# Designing a minibinder around a phosphatase's loop tryptophan

A tryptophan, set in a loop just after two glycines, was the most distinctive residue of this site. The target was a protein-tyrosine-phosphatase from Phycisphaerae, and the binder was a helical miniprotein of 64 residues. Every structure and outcome here came from computational prediction, with nothing measured at the bench.

Target sequence: MTAPSARSILFVCMGNICRSPMAEAMFKHQAVLRGVEGEFTVDSAGTGGWHAGSPPDERMQQTARKHGVDMDCRARQVRSSDFREFDLIICMDRENHANLLRAGAPPDRTRLMLDYHPDDRHQEVPDPYYGEHDGFQLVFELLQVGCEGLLDDLLSSDS

Starting binder: HLTLDQMFDRFLREVDLSPQKRRAAEREFEEFKKGLADQGIEDPEVLERFFGLFSSWLRRQLVQ

Co-folded model of the target and the binder:
């Protein structure tokens, strides 16, 4: 008997105001476009807790809105229960990954977002917070491709 | 355990920031403190762990 394909996905970055809420919104958006939104439970969280309750960064929201993607989540901290409740934990960079493993995240279900990007020259989703304005566009584009690859992978295992 | 202000003062002595970057770091620290206070986080070990994440992030953003 093979294990069931992953149906609950948690996206993680440090602050949960830029990268991981964008990934959550992107994945949901793409799932709607494919008619599979009801098959997935999707959330996001941060390794740092001090932004909890905040909406996504306005600059990230502005970038998403230009492409017709709404970000309507609120920041929260990763909890130990997340490691039991989510089939797959997807983080944005190697520092996120190390912090999640230190916190008890399961190594076999904790993966980098851009592992699902077909161009292996893209390894990490950069933190756009203090970057130039077009850093948010770069994040959006990387996540668009990465989430498409993730969704392709998850749906192909249904067969 | 040091207080958050003492930890931040030590951080500022350890790094060499331009006046502009120092003001940015101070603004981020005030937001950090407010976020923790709004959540009622007072455990010194938890505060120290969060400050470790915060200061590592500041180094990546402002010191590089």
């Amino acid at each position: 008997m093979t294990a069931p394909s992953a149906r609950s996905i948690l996206f993680v970055c440090m602050g949960n105001i830029c990268r991981s809420p964008m990934a959550e919104a992107m994945f949901k958006h793409q799932a709607v476009l494919r008619g599979v939104e009801g098959e997935f439970t999707v959330d996001s969280a941060g390794t740092g807790g001090w932004h909890a309750g905040s909406p996504p960064d306005e600059r990230m929201q502005q970038t998403a809105r230009k492409h017709g993607v709404d970000m309507d989540c609120r920041a929260r901290q990763v909890r130990s229960s997340d490691f039991r409740e989510f089939d797959l934990i997807i983080c944005m960079d190697r520092e996120n990954h190390a912090n999640l493993l230190r916190a008890g995240a399961p190594p076999d279900r904790t993966r980098l977002m851009l592992d699902y990007h077909p161009d292996d020259r893209h390894q990490e989703v950069p933190d756009p917070y203090y970057g130039e304005h077009d850093g948010f566009q770069l994040v959006f584009e990387l996540l668009q491709v990465g989430c498409e690859g993730l969704l392709d992978d998850l749906l192909s295992s249904d067969s | 355990h040091l207080t958050l202000d003492q930890m931040f003062d030590r951080f500022l002595r350890e790094v060499d920031l331009s006046p502009q970057k120092r003001r940015a770091a101070e603004r981020e620290f005030e937001e950090f403190k407010k976020g923790l206070a709004d959540q009622g986080i007072e455990d010194p070990e938890v505060l120290e762990r969060f400050f470790g994440l915060f200061s590592s992030w500041l180094r990546r953003q402002l010191v590089q």

In the starting model, binder residues F32, L36, L53 and F54 surrounded that tryptophan, the target's W50. Binder E28, W57, Q61 and L62 gathered around the target's Y129 and Y130, while binder S56 and R60 faced target E95. Each round made replacements in the binder and compared the result with the baseline, the best design up to that point.

## Round 1: G35Y + L53N

The prediction for G35Y + L53N was that binding was down sharply. In the baseline, G35 on helix 2 only grazed target W50, and L53 on helix 3 lay against it. The variant could not be placed with confidence. A bulky tyrosine may have crowded the tryptophan while asparagine removed a nonpolar neighbor, but the two effects could not be separated here.

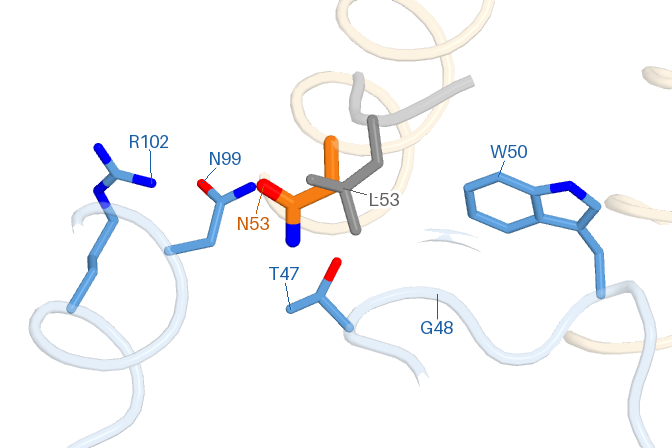
L53N near target T47, G48, W50 and N99, with the old side chain in gray, the new one in orange and target residues in blue. The close-ups each come from a single predicted structure, whose polar contacts are dashed; the description keeps to bonds found in a majority of the models.

## Round 2: F50K + S56A

Where F50K + S56A was made, predicted affinity fell steeply. On helix 3, binder F50 had covered target G48, G49, W50 and Q77, and S56 had hydrogen-bonded to target E95. No reliable pose emerged. Lysine may have put a charge where it had no partner, and alanine could not make the serine's bond, but neither was tested alone.

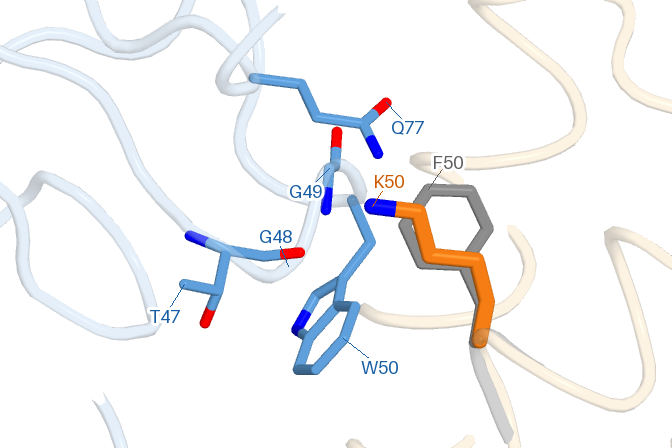
F50K, laid onto the earlier design's pose, beside target G48, G49, W50 and Q77.

## Round 3: W57F + L62F

Following W57F + L62F, the binder was predicted to bind much more weakly. W57 on helix 3 had rested against target M14, Y129 and Y130 and hydrogen-bonded to D127. L62, in the loop beyond, had touched Y130. Phenylalanine is smaller than tryptophan and lacks its ring NH, so it could not supply that bond. With the variant's pose uncertain, extra bulk at 62 remained a possible cause too.

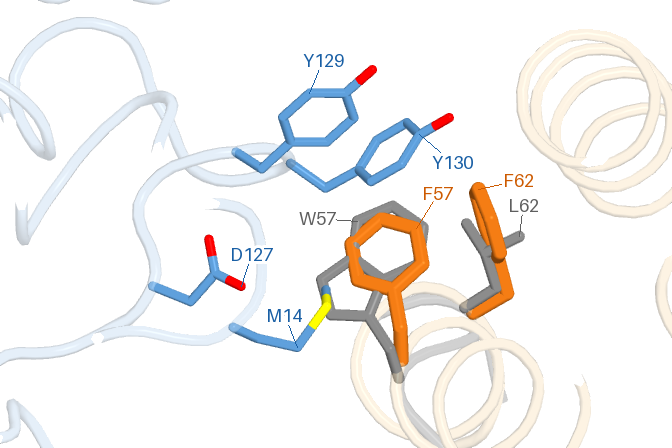
W57F + L62F, laid onto the earlier design's pose, with target M14, D127, Y129 and Y130.

## Round 4: L53N

What L53N did alone was reduce predicted binding. The leucine had sat against target W50, and the asparagine variant had no dependable pose. A polar amide was probably a poor cover for the indole ring. The loss was smaller than in round 1, suggesting that G35Y had done additional harm there.

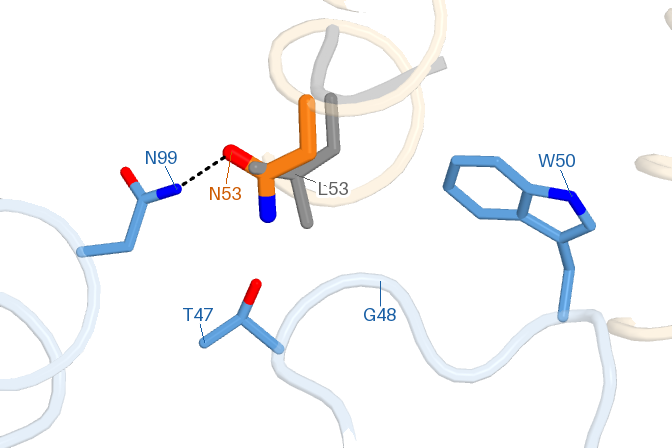
L53N with target T47, G48, W50 and N99.

## Round 5: F32M + Q61N

Given F32M + Q61N, the variant was expected to roughly equal the baseline in binding. Methionine at 32 on helix 2 met target W50 as phenylalanine had, and asparagine at 61 on helix 3 kept glutamine's contact with target Y130. Binder L53 also reached target N99. Both replacements preserved the general character of the side chain, and neither was carried forward.

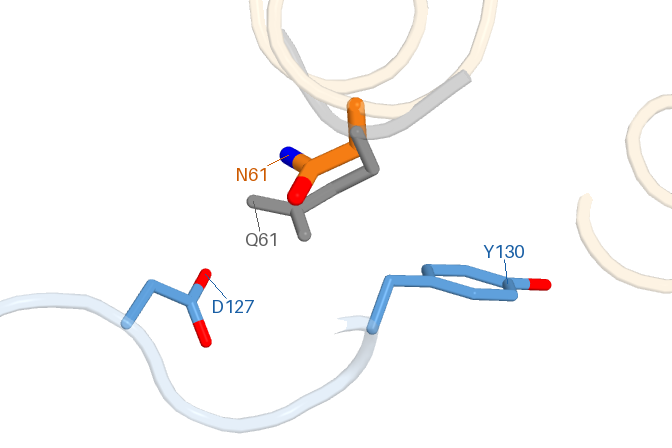
Q61N beside target D127 and Y130.

## Round 6: R60K

The computed call for R60K was that binding was flat. Arginine on helix 3 had both leaned on target E95 and formed a salt bridge with it. Lysine kept only the salt bridge, which suggested that the positive charge mattered more than the exact shape. The baseline retained R60.

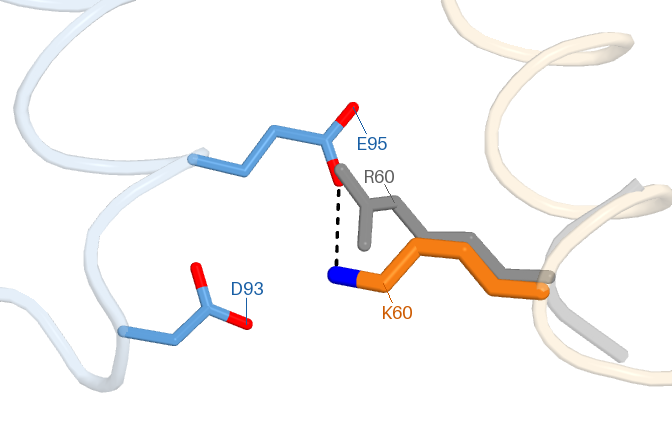
R60K with target D93 and E95.

## Round 7: F32M

Where F32M was made alone, modelled affinity was preserved. Methionine again took over the contact with target W50. Elsewhere, binder A24 met target Y130 and L53 met target N99, while binder Q39 lost touch with target A52. A flexible nonpolar chain apparently served as well as an aromatic ring here, but with no gain, F32 stayed.

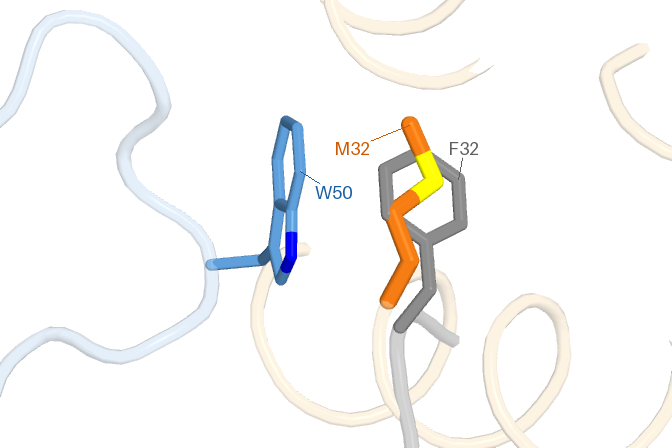
F32M against target W50.

## Round 8: R23A

Following R23A, the binder was expected to bind about as strongly as before. Neither arginine nor alanine at this helix 2 position made a lasting contact with the target, so trimming the side chain probably took nothing from the interface. The baseline was unchanged.

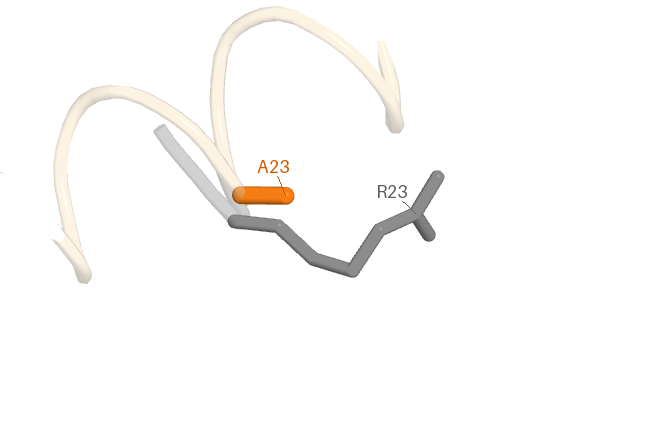
R23A, with no target residue close enough to be drawn.

## Round 9: G35H

What G35H did was cut predicted binding severely. Glycine had barely brushed target W50, and with histidine the complex could no longer be modelled confidently. Together with round 1, this suggested that glycine's value lay in the room it left: a ring here probably competed for the space the tryptophan occupied.

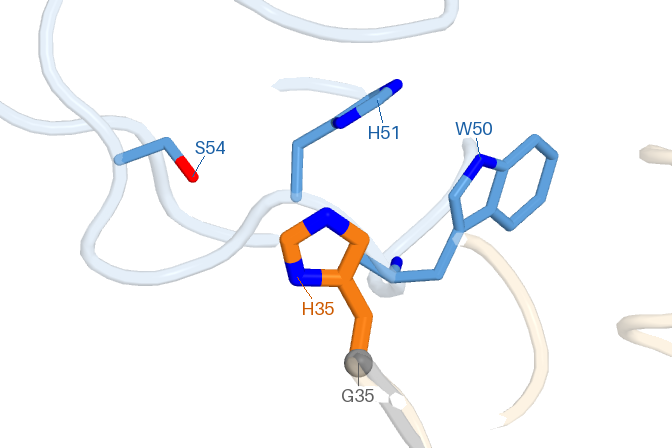
G35H, laid onto the earlier design's pose, near target W50, H51 and S54.

## Round 10: V63A

Given V63A, the variant was expected to match the baseline, more or less. Position 63, in the binder's terminal loop, had no persistent target contact with either residue. Binder R60 stopped packing against target E95, at no evident cost, much as in round 6. V63 was kept.

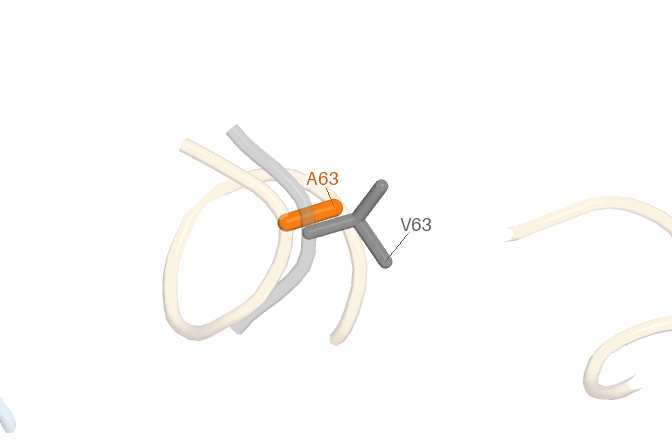
V63A, with no target residue near enough to be shown.

## Round 11: E28F

For E28F, the prediction was that binding was down. Glutamate on helix 2 had lain against target Y129 and Y130 and hydrogen-bonded to both. Phenylalanine might seem a natural partner for tyrosines, but it could not replace those bonds, and the variant's placement was uncertain. The tyrosines appeared to need a hydrogen-bond acceptor at this position.

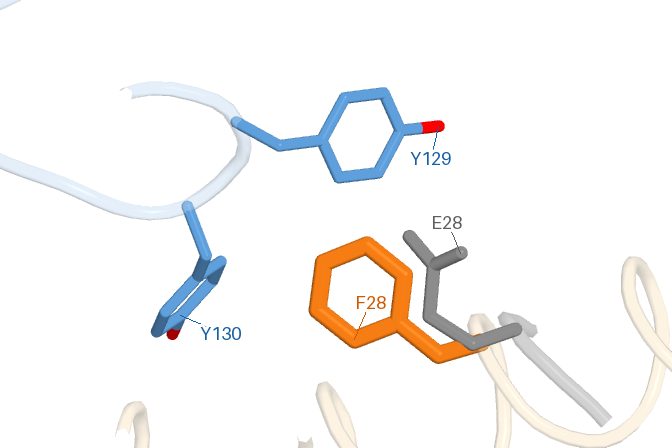
E28F with target Y129 and Y130.

## Round 12: L36R + Q39E

Where L36R + Q39E was made, computed affinity dropped a long way. On helix 2, L36 had flanked target W50, while Q39 had touched target A52 and hydrogen-bonded to the G49 backbone. No trustworthy pose remained. Arginine brought charge into a nonpolar cluster, and glutamate lacked the amide NH that could donate to a backbone carbonyl. Either or both could have been responsible.

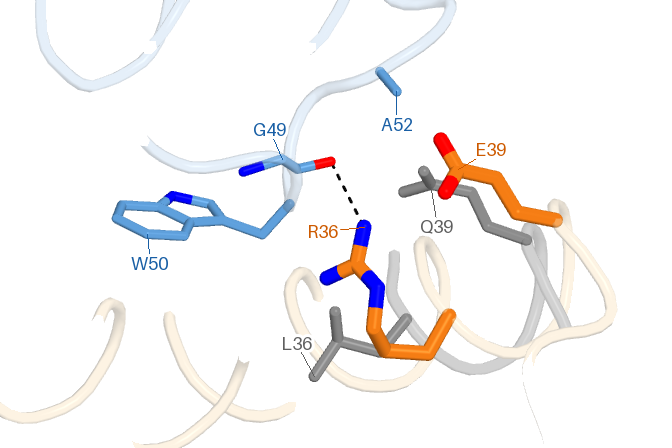
L36R + Q39E beside target G49, W50 and A52.

## Round 13: F50Q + Q61N

Following F50Q + Q61N, the binder was predicted to bind far more strongly. Glutamine at binder position 50 gave up phenylalanine's contacts with target W50 and Q77, stayed against G48, and made a hydrogen bond to the G49 backbone. N61 touched target Y130 as Q61 had.

Glycines leave their backbone accessible, so a neutral amide plausibly suited this loop better than a ring or the lysine of round 2. Q61N had been part of a neutral pair in round 5, which pointed toward F50Q, although F50Q was never tested alone. Both replacements entered the new baseline.

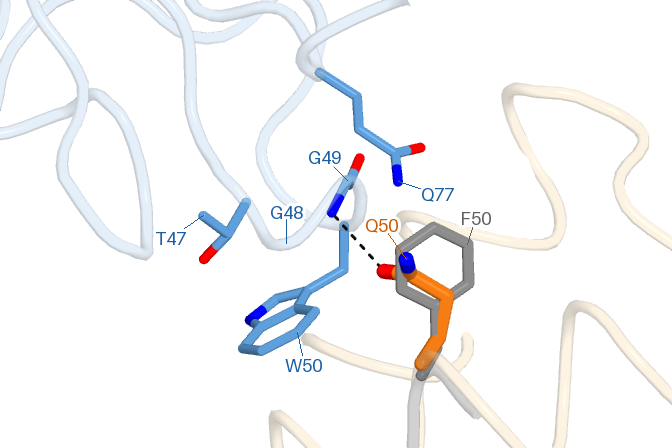
F50Q with target T47, G48, G49, W50 and Q77.

## Round 14: L36F + Q50F

What L36F + Q50F did was weaken predicted binding greatly. F36 reached target G49 as well as W50. The restored binder F50 lay on target G48 and Q77 but made no bond to the G49 backbone. Binder L53 also lost target W50, and S56 lost its bond to target E95. The result fitted a preference for glutamine at 50, though the larger residue at 36 could also have disturbed the fit. The round 13 baseline stood.

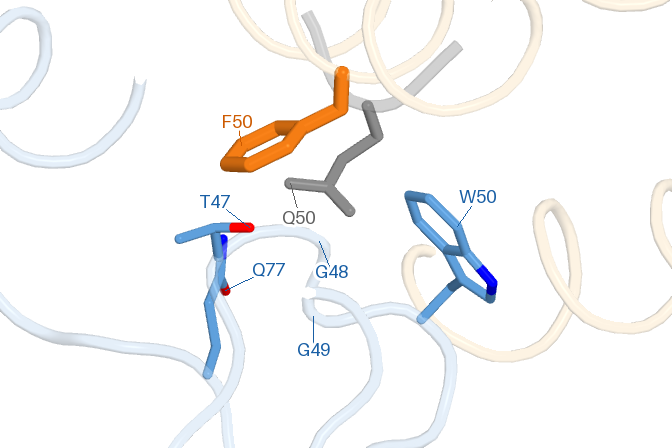
Q50F with target T47, G48, G49, W50 and Q77.

## Round 15: F32W + Q50E

Given F32W + Q50E, the variant was expected to fall far short of the baseline. Binder F32 had lain against target W50, and Q50 had touched target G48 and bonded to the G49 backbone. The variant did not settle into a confident pose. Tryptophan may have been too large where phenylalanine and methionine both fitted. Glutamate, though shaped like glutamine, was charged and could not donate a hydrogen bond. Their shares of the loss stayed unresolved.

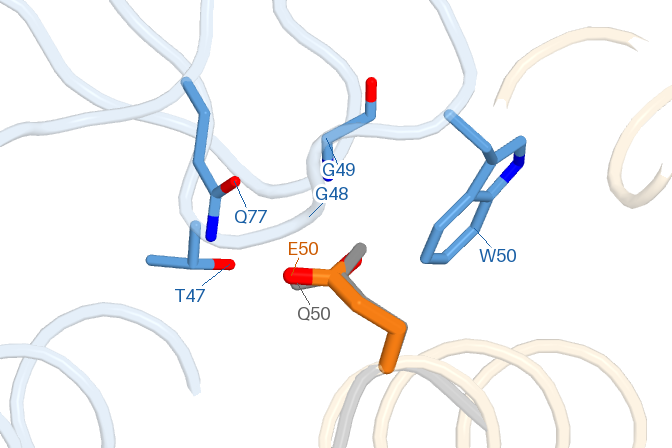
Q50E, laid onto the earlier design's pose, near target G48, G49, W50 and Q77.

## Round 16: E28D

The modelled call for E28D was that binding was up. Aspartate kept glutamate's packing and hydrogen bonds with target Y129 and Y130. Elsewhere, binder L58 came against target Y130, and binder Q50 gained a hydrogen bond to target Q77. Unlike phenylalanine in round 11, aspartate preserved the carboxylate, and its shorter reach may have let the binder seat more closely. D28 joined the baseline.

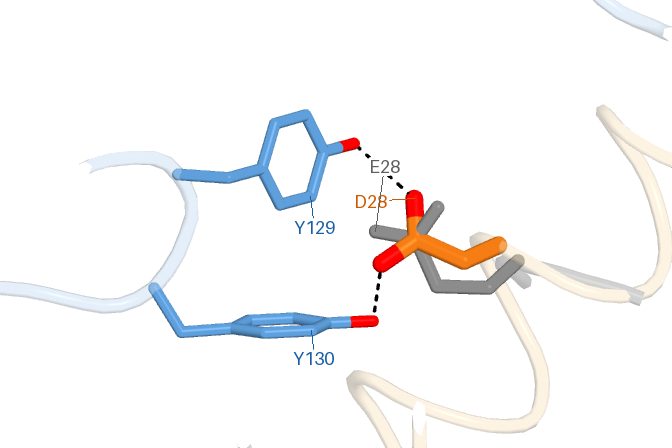
E28D with target Y129 and Y130.

## Round 17: S56A + N61L

Where S56A + N61L was made, predicted affinity climbed. Alanine gave up serine's hydrogen bond to target E95 and hardly touched that residue. Leucine kept the contact with target Y130 and extended to D127. Leucine may have covered the tyrosine ring better, and both new residues favor helices, but the gain belonged to the pair. The serine's bond was evidently dispensable here, making F50K the likelier culprit in round 2. Both replacements were carried forward.

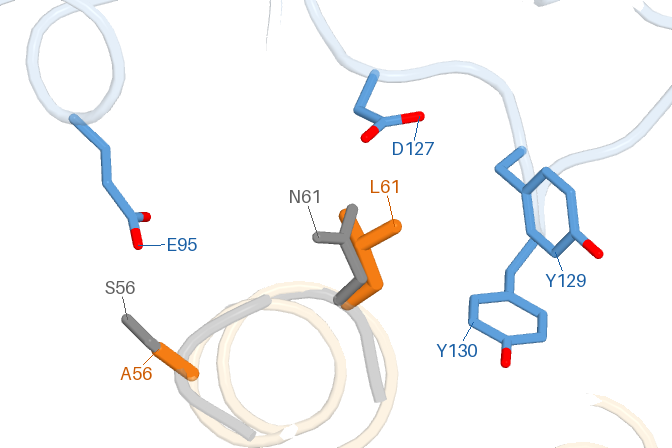
S56A + N61L with target E95, D127, Y129 and Y130.

## Round 18: Q39D + F54Y

Following Q39D + F54Y, the binder was predicted to bind far more weakly. Q39 had bonded to the target's G49 backbone and touched A52, and F54 on helix 3 had pressed against target W50. The variant's pose was too uncertain to read. Aspartate was shorter and lacked a donor, echoing the acidic replacement in round 12, while tyrosine added a hydroxyl to a nonpolar cluster. Neither was isolated, and both were dropped.

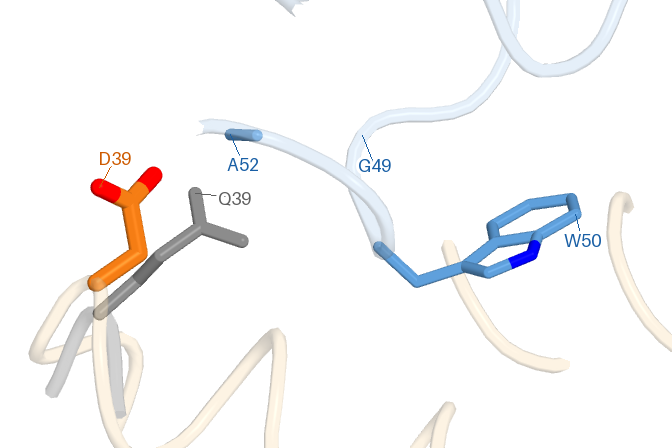
Q39D beside target G49, W50 and A52.

## The best design

The round 17 design was the best overall. It differed from the start by E28D + F50Q + S56A + Q61L, had a confidently modelled interface, and was predicted to bind far better.

Final binder: HLTLDQMFDRFLREVDLSPQKRRAAERDFEEFKKGLADQGIEDPEVLERQFGLFSAWLRRLLVQ

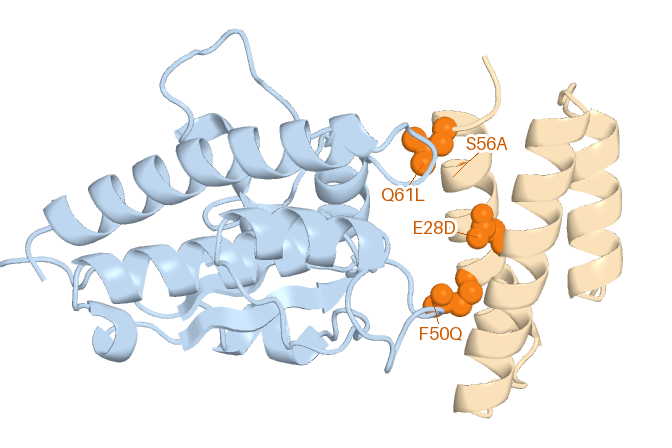
The whole final complex, with the target in pale blue, the binder in pale orange and the side chains that differ from the start as orange spheres.

## What this target wanted

Around target W50, the predictions favored nonpolar side chains: binder F32, L36, L53 and F54, with methionine acceptable at 32 and glycine leaving room at 35. Along the neighboring glycine loop they favored neutral amides, with binder Q39 and Q50 bonding to the target's G49 backbone and Q50 also to Q77.

At target Y129 and Y130, they favored a carboxylate at binder position 28, preferably aspartate. Binder W57 bridged these tyrosines, M14 and D127, while binder A24, L58, L61 and L62 lined Y130. A positive charge at binder 60 suited target E95, and in the final model R60 paired with D93 as well. Positions 23 and 63 tolerated alanine, and 56 did not need its hydroxyl.

The clearest things to avoid, as predicted from single replacements, were a ring at 35, asparagine at 53 and phenylalanine at 28. Evidence from pairs alone also argued against charge at 36, 39 or 50, larger side chains at 32, 36, 54 or 62, and giving up the tryptophan at 57.